Reading a Nanobody Interface Through Its Substitutions

The target is a nuclear transport factor 2 family protein from Flavobacteriaceae, possibly a single domain of it. The binder is a nanobody.

Target sequence: MNPKKVLAKKYFIAFHNGNINEVHSYLTEDCMVQYGIEKPIKAREFFKQTAVMISTLKFETRNFYTSPNSNKVLVDFSYTTPNTEKDTSKTIDAIDIISFDRNNKIKNITVIPNQ

Starting binder: QVQLQESGGGLVQAGGSLRLSCAAAGRTSSILIVGWFRQAPGKEREFVGTMPWSGSSTYYADSVKGRFIISRDNAKNTVYLQMNSLKPEDTAVYYCAATEYGPLLSYNADYWGQGTQVTVSS

Co-folded model of the target and the binder:
Amino acid sequence: MNPKKVLAKKYFIAFHNGNINEVHSYLTEDCMVQYGIEKPIKAREFFKQTAVMISTLKFETRNFYTSPNSNKVLVDFSYTTPNTEKDTSKTIDAIDIISFDRNNKIKNITVIPNQ
Amino acid sequence: QVQLQESGGGLVQAGGSLRLSCAAAGRTSSILIVGWFRQAPGKEREFVGTMPWSGSSTYYADSVKGRFIISRDNAKNTVYLQMNSLKPEDTAVYYCAATEYGPLLSYNADYWGQGTQVTVSS
Repeated sequence: MNPKKVLAKKYFIAFHNGNINEVHSYLTEDCMVQYGIEKPIKAREFFKQTAVMISTLKFETRNFYTSPNSNKVLVDFSYTTPNTEKDTSKTIDAIDIISFDRNNKIKNITVIPNQ
Repeated sequence: QVQLQESGGGLVQAGGSLRLSCAAAGRTSSILIVGWFRQAPGKEREFVGTMPWSGSSTYYADSVKGRFIISRDNAKNTVYLQMNSLKPEDTAVYYCAATEYGPLLSYNADYWGQGTQVTVSS
């Protein structure tokens, strides 16, 4: 099994369970997160700011993709908003692009929502 | 489309309290996450706290945890920031922000208010 694919799965599970110490164990110190076309921010700041979103949304992982000699793993997933009095839940498809350094630590995460 | 308007800023002595209001108008049922940010002179915009538009879970920056409380009045489509035990370091323009689908971040929100000044004197 590609070790980057295994690490991406572990990261994704830790992230969606809110296990923040475990999440940071998979990252470089200077890991960056980019949401869509927005300015990248440090991963430590991203996880602080998104904690409520993670607790509010339900996530479903579909597949993990990579190719030989790639330093990237693509994650096909969705997240679902809760039902409310005035709105039914919505499911948004998204891709994470997870990039690794030479030491198999995550150095960059790009989140591409299908909106 | 959503419009956000902050109010309630002003001058207060250290140790005092203020409550900021953020009135939301338009298609407010589309809001997923709402929150507060602040920007002090010469500094980057800083996360203060967030909550879901529907529900009650909240998350706060470490610098304000235990002192600031976000709440919501659904009947008025209004989100509040109760600021207690204010310090001079809390002096900033405070912004209300909301997002419909994605994360609410210092540089990523679908809607921003115009801001309200809070000044804490020592």

The site combines a helical stretch of the target (F46, K48, Q49, T50, V52, M53), strand residues (Y35, Y79, I92) and loops around E38 to I41 and T81 to K90. All structures here are computed, and each substitution's effect is deduced from how a model rates the predicted interface, not from measurement.

Numbering runs sequentially along each chain, not by an antibody scheme. Residues belong to the binder unless marked as the target's. Each variant is built on and compared with the template, the best design so far.

Problem. What do S29K, P103K, S106T and Y107F do to the starting design?

Solution. Predicted binding is greatly reduced, and the model finds no reliable pose. In the template, S29 and S106 hydrogen-bond to target D87 and Q49, while P103 rests on target Y35 and M53. A charged lysine may suit that nonpolar spot poorly, but no substitution is isolated.

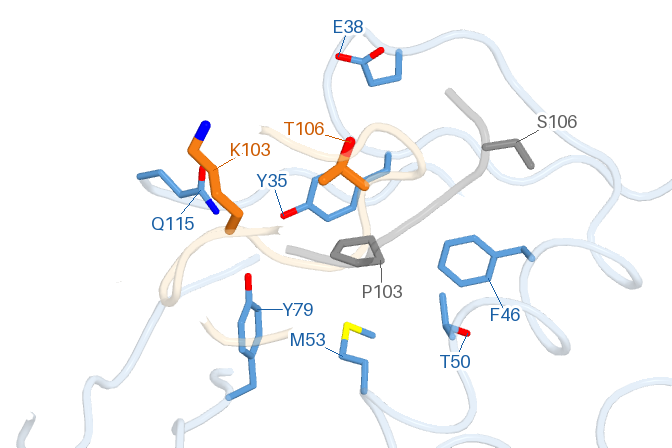
P103K and S106T laid onto the template's pose near target Y35, F46 and M53, with old side chains gray, new ones orange and target residues blue. Throughout, dashed lines are the polar contacts of just the one model drawn; a bond that most other predictions lack is treated as absent in the text.

Problem. How do I33V, P52A and Y107E fare?

Solution. The variant is superior by the score and becomes the template. In CDR1, V33 keeps target M53 and adds target V52, from which A52 in CDR2 eases away. E107 only grazes target K39. Elsewhere, R27 gains a salt bridge to target D87. The smaller side chains may let the loops settle closer, though the credit is shared.

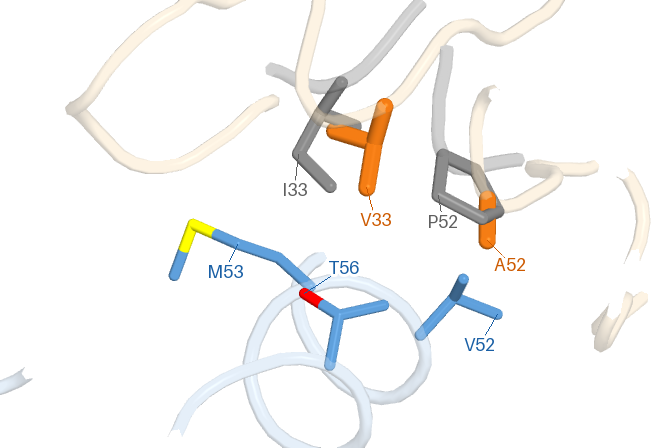
I33V and P52A beside target V52, M53 and T56.

Problem. What follows from V33M, T50L, P103H and L104T?

Solution. The set is predicted to be severely damaging, leaving no dependable pose. V33, T50 and P103 had covered target V52, M53 and neighboring aromatic rings. All three grow, so crowding is plausible.

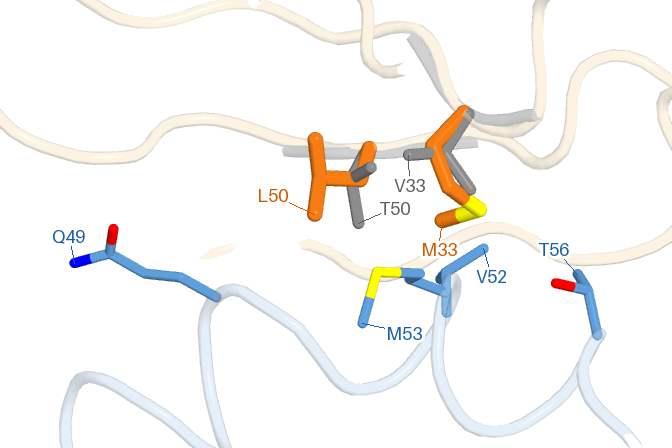
V33M and T50L overlaid on the template's pose near target V52 and M53.

Problem. Consider L32Y, V33A, S106E and N108Y. What changes?

Solution. The calculation strongly disfavors them and cannot place the binder with confidence. L32 had fitted against target M53, L57, T81 and P82, where a ring may be too bulky. A33 also offers less nonpolar surface than valine.

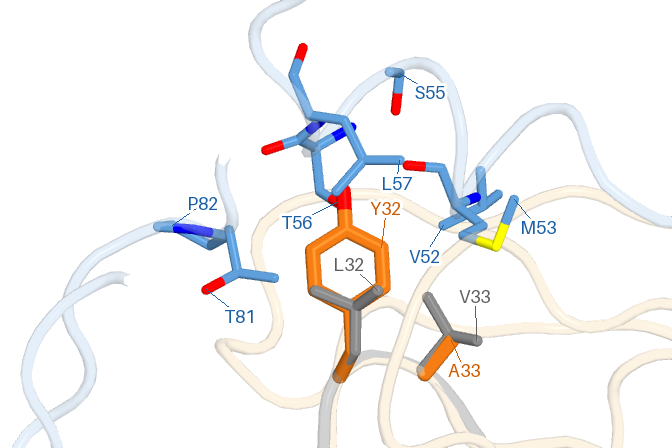
L32Y and V33A overlaid on the template's pose near target M53, L57, T81 and P82.

Problem. What about L32E, P103L and N108Y?

Solution. This variant is far less likely to bind, by the model, and its pose is uncertain. Glutamate puts charge where leucine met a largely nonpolar surface, and losing proline may loosen CDR3. Either could contribute.

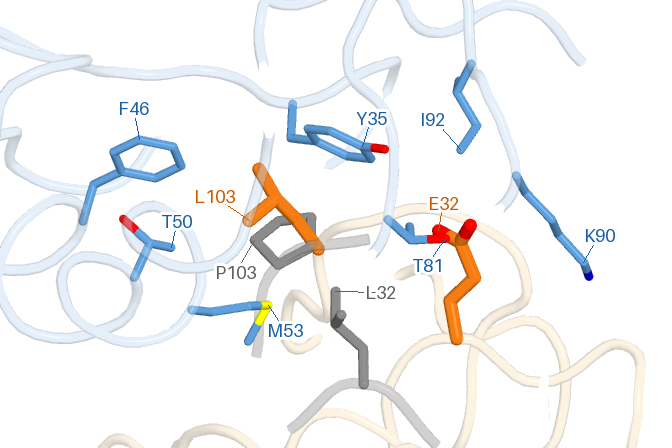
P103L and L32E with target Y35, F46, M53 and T81.

Problem. How does the model judge S30A, T50S, Y59W and N108Y?

Solution. They are markedly inferior by the score, with no trustworthy pose. Serine lacks the methyl group of T50, which touched target V52, and tryptophan enlarges the ring that lay against target K48. The cause remains unresolved.

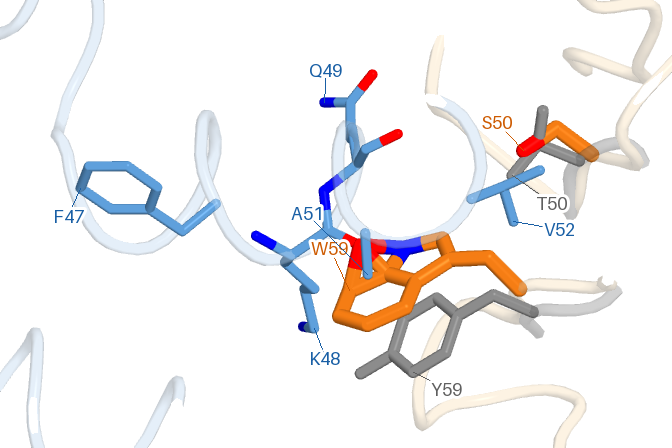
Y59W and T50S near target K48, Q49 and V52.

Problem. What does L105Y do alone?

Solution. Predicted binding is greatly improved, and Y105 is carried forward. Leucine at this CDR3 position touched target F46, Q49 and T50. Tyrosine keeps them and reaches target Y35 and I41, so its ring appears to fill a patch that leucine only partly covered. Framework E44 also gains a salt bridge to target K39.

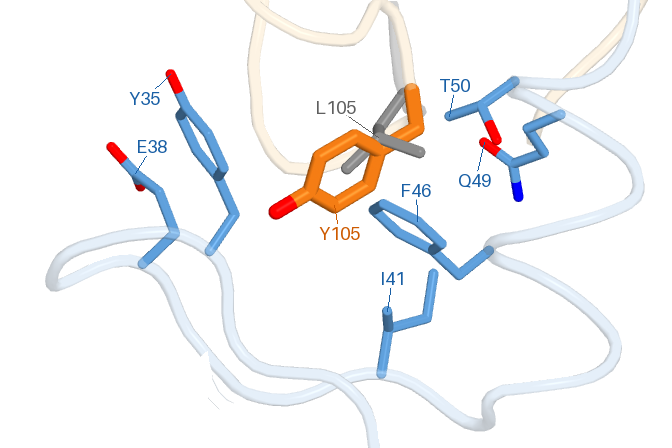
L105Y among target Y35, I41, F46, Q49 and T50.

Problem. And G102L alone?

Solution. It is strongly disfavored by the calculation. G102 lay lightly against target Y35, M53 and Y79. Leucine packs against target Y35, but N108 loses that ring and E107 leaves target K39. CDR3 probably needs glycine's small size or backbone freedom here.

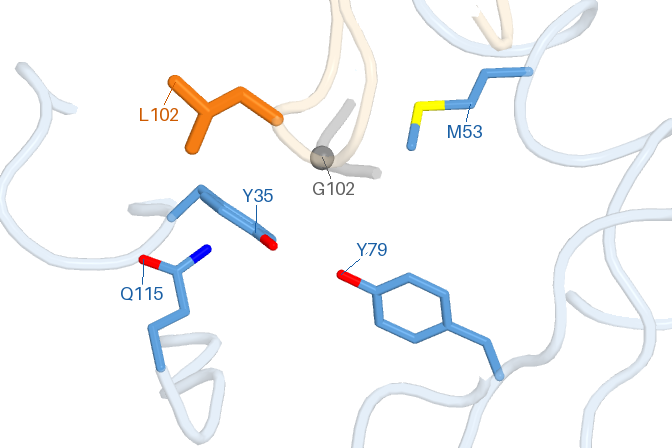
G102L near target Y35, M53 and Y79.

Problem. What is the effect of M51I, E100Y and Y101W?

Solution. Predicted binding is reduced. Positions 51 and 100 remain marginal to the interface. W101 keeps the backbone hydrogen bond to target Y79 and the contact with target I92, but trades target K90 for P113 and Q115. That shift may be the cost.

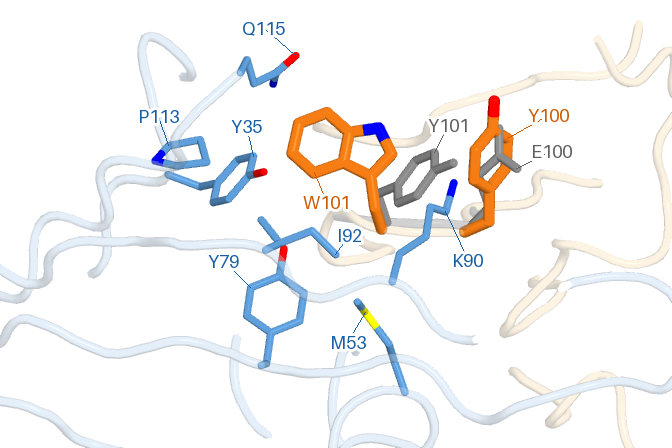
Y101W and E100Y with target Y79, K90, I92, P113 and Q115.

Problem. How do S30A, L104W, Y105W and N108T compare with the template?

Solution. The variant is far inferior by the score and lacks a credible pose. Adjacent tryptophans may overfill the patch that Y105 occupied around target I41 and F46, although the other substitutions could matter too.

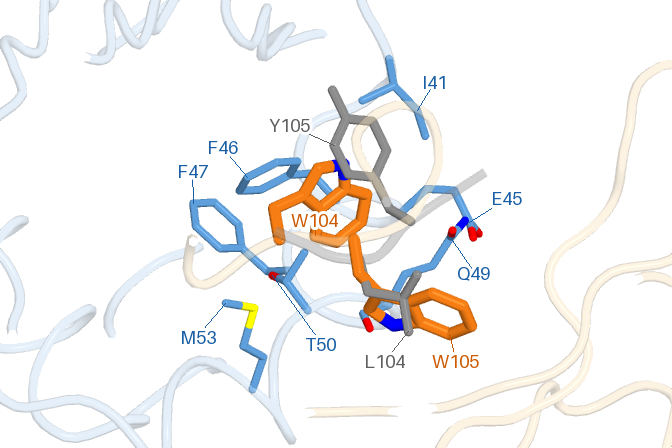
Y105W and L104W laid onto the template's pose near target I41, F46 and Q49.

Problem. What happens with S29I, A52D, Y101F and L104F?

Solution. They are predicted to be very damaging, and no pose is convincing. I29 has no hydroxyl to offer target D87, D52 brings charge near target V52, and F101 removes a hydroxyl from the ring beside target K90. These effects cannot be separated.

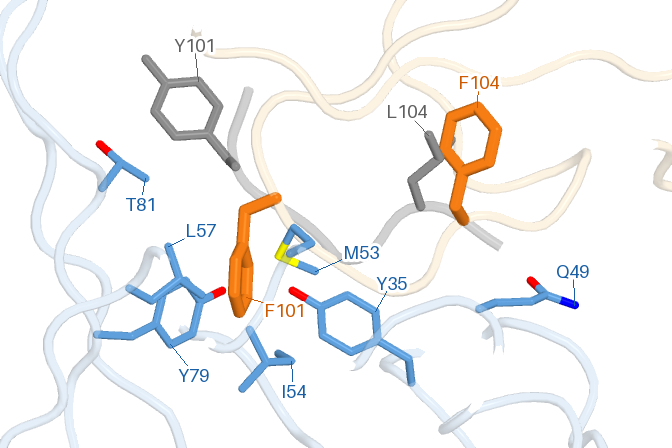
Y101F and L104F near target Y35, M53 and Y79.

Problem. A52P and Y105L restore starting residues, and N108Y joins them. What results?

Solution. Predicted binding is sharply reduced. P52 regains target V52 and Y108 touches target Y35 and E38, but L105 gives up target Y35 and I41. That loss is the likeliest cause, since it undoes a substitution already tested alone.

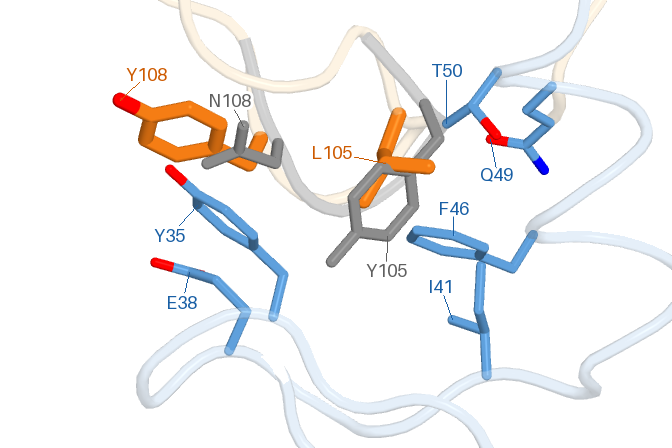
Y105L and N108Y near target Y35, E38, I41 and F46.

Problem. What do T50I, S57R, L104Y and Y105L achieve?

Solution. The variant is less likely to bind, by the model. Y104 takes over target Y35, I41, F46 and Q49, while L105 is left with a backbone hydrogen bond to target Q49. R57 adds a hydrogen bond to target S55, but R27 loses its salt bridge. The relocated ring may compensate only partly.

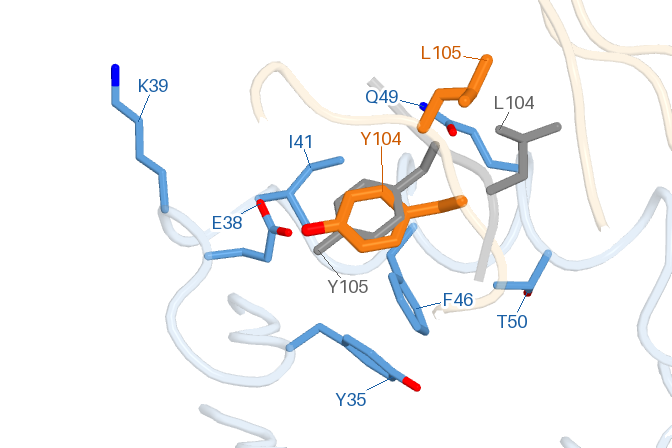
Y105L and L104Y with target Y35, I41, F46 and Q49.

Problem. How do S30Q, L32I, V34M and N108Y fare?

Solution. Together they are predicted to be advantageous and form the new template. Q30 reaches target K90, I32 adds target M53 to T81 and P82, and Y108 adds target E38 to Y35. M34 makes no lasting contact. Broader packing seems to outweigh the loss of CDR1's bonds to target D87. N108Y also appeared in disfavored variants, so those results did not rule it out.

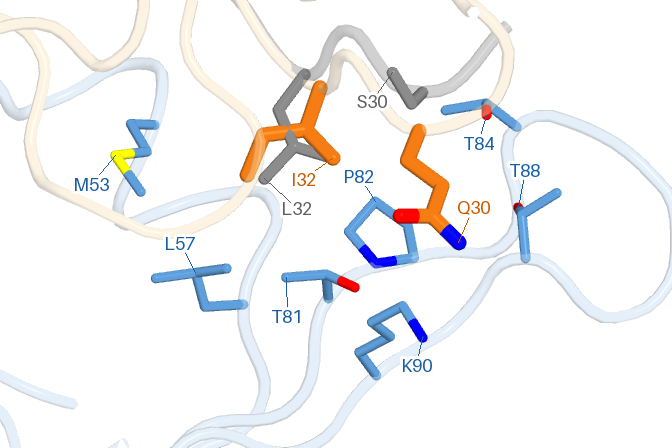
L32I and S30Q near target M53, T81, P82 and K90.

Problem. What comes of Y101W, L104Y and Y108R?

Solution. The calculation disfavors them heavily. Tryptophan again leaves target K90, and this time the backbone hydrogen bond to target Y79 goes too. Y104 stays peripheral and R108 retains its neighbors, making position 101 the leading suspect.

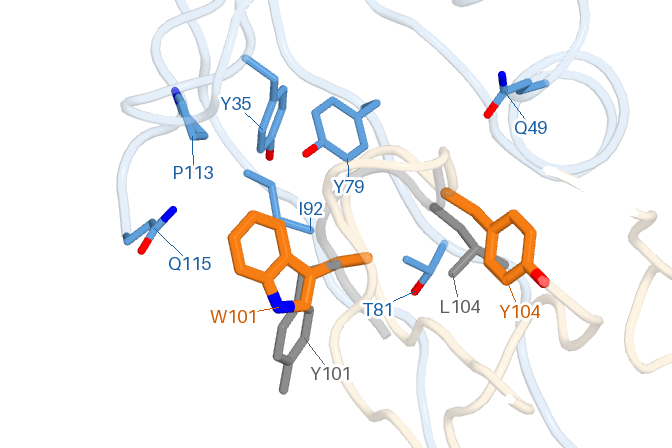
Y101W and L104Y near target Y35, Y79, I92 and Q115.

Problem. Where do Q30D, Y105F, E107D and Y108V lead?

Solution. Predicted binding is much reduced, even though D30 forms a salt bridge with target K90 and F105 keeps tyrosine's partners. The shorter D107 loses target K39 and I41, and V108 loses target Y35. Reach at this end of CDR3 may matter.

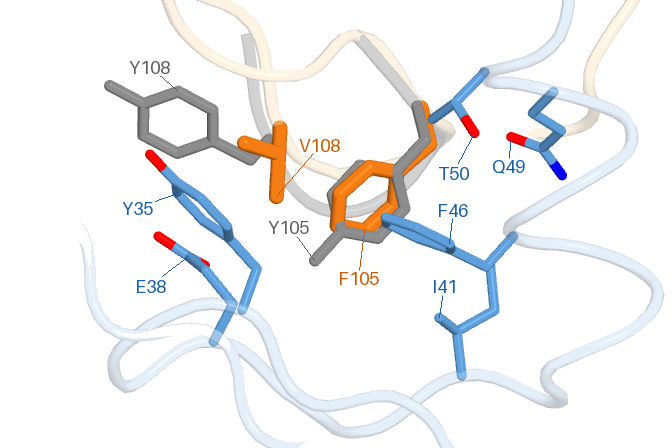
Y105F and Y108V near target Y35, E38, I41 and F46.

Problem. What does Y59R do alone?

Solution. The variant is far less likely to bind, by the model, which settles on no firm pose. Y59 in CDR2 lay against target K48. Arginine removes that ring and puts positive charge beside a lysine, which probably repels it.

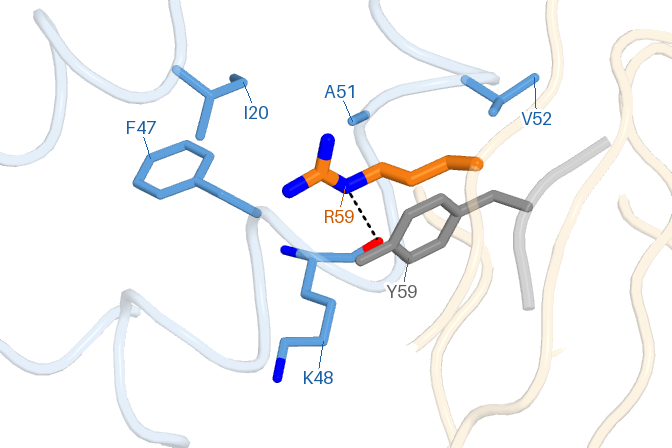
Y59R near target K48, A51 and V52.

Problem. What is the effect of I32A alone?

Solution. It is predicted to be highly damaging. Alanine keeps target P82 but loses target M53 and T81, and Q30 slips off target K90. A new salt bridge from E100 to that lysine does not compensate, suggesting that CDR1 needs nonpolar bulk here.

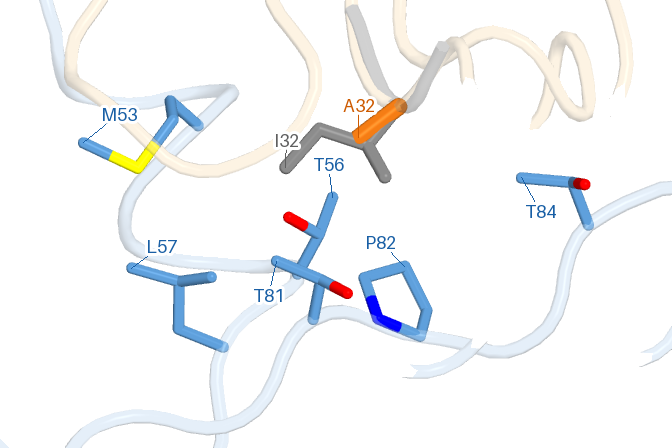
I32A beside target M53, T81 and P82.

The best design carries S30Q, L32I, I33V, V34M, P52A, L105Y, Y107E and N108Y. It is far superior to the start by the score, and its predicted interface is confident.

Final binder: QVQLQESGGGLVQAGGSLRLSCAAAGRTSQIIVMGWFRQAPGKEREFVGTMAWSGSSTYYADSVKGRFIISRDNAKNTVYLQMNSLKPEDTAVYYCAATEYGPLYSEYADYWGQGTQVTVSS

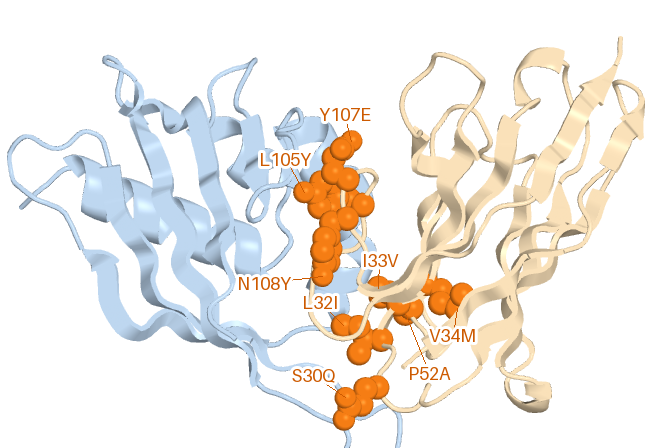
The whole final complex, with the target pale blue, the binder pale orange and side chains that differ from the start as orange spheres.

The predictions favor an aromatic ring at binder position 105, best supported for tyrosine, spanning target Y35, I41, F46, Q49 and T50. Single substitutions also support glycine at 102, a medium-sized aliphatic residue at 32 against target M53, T81 and P82, and tyrosine at 59 against target K48.

With less certainty, since the evidence comes from combined substitutions, they favor Y101 beside target K90 and I92, P103 against target Y35 and F46, compact V33 and T50 over target M53 and V52, and the reach of E107 and Y108 toward target E38 to I41.

The calculation argues against bulk at 102, a very small residue at 32, positive charge at 59 and probably tryptophan at 101. Here, a new salt bridge does not make up for lost packing in the predictions.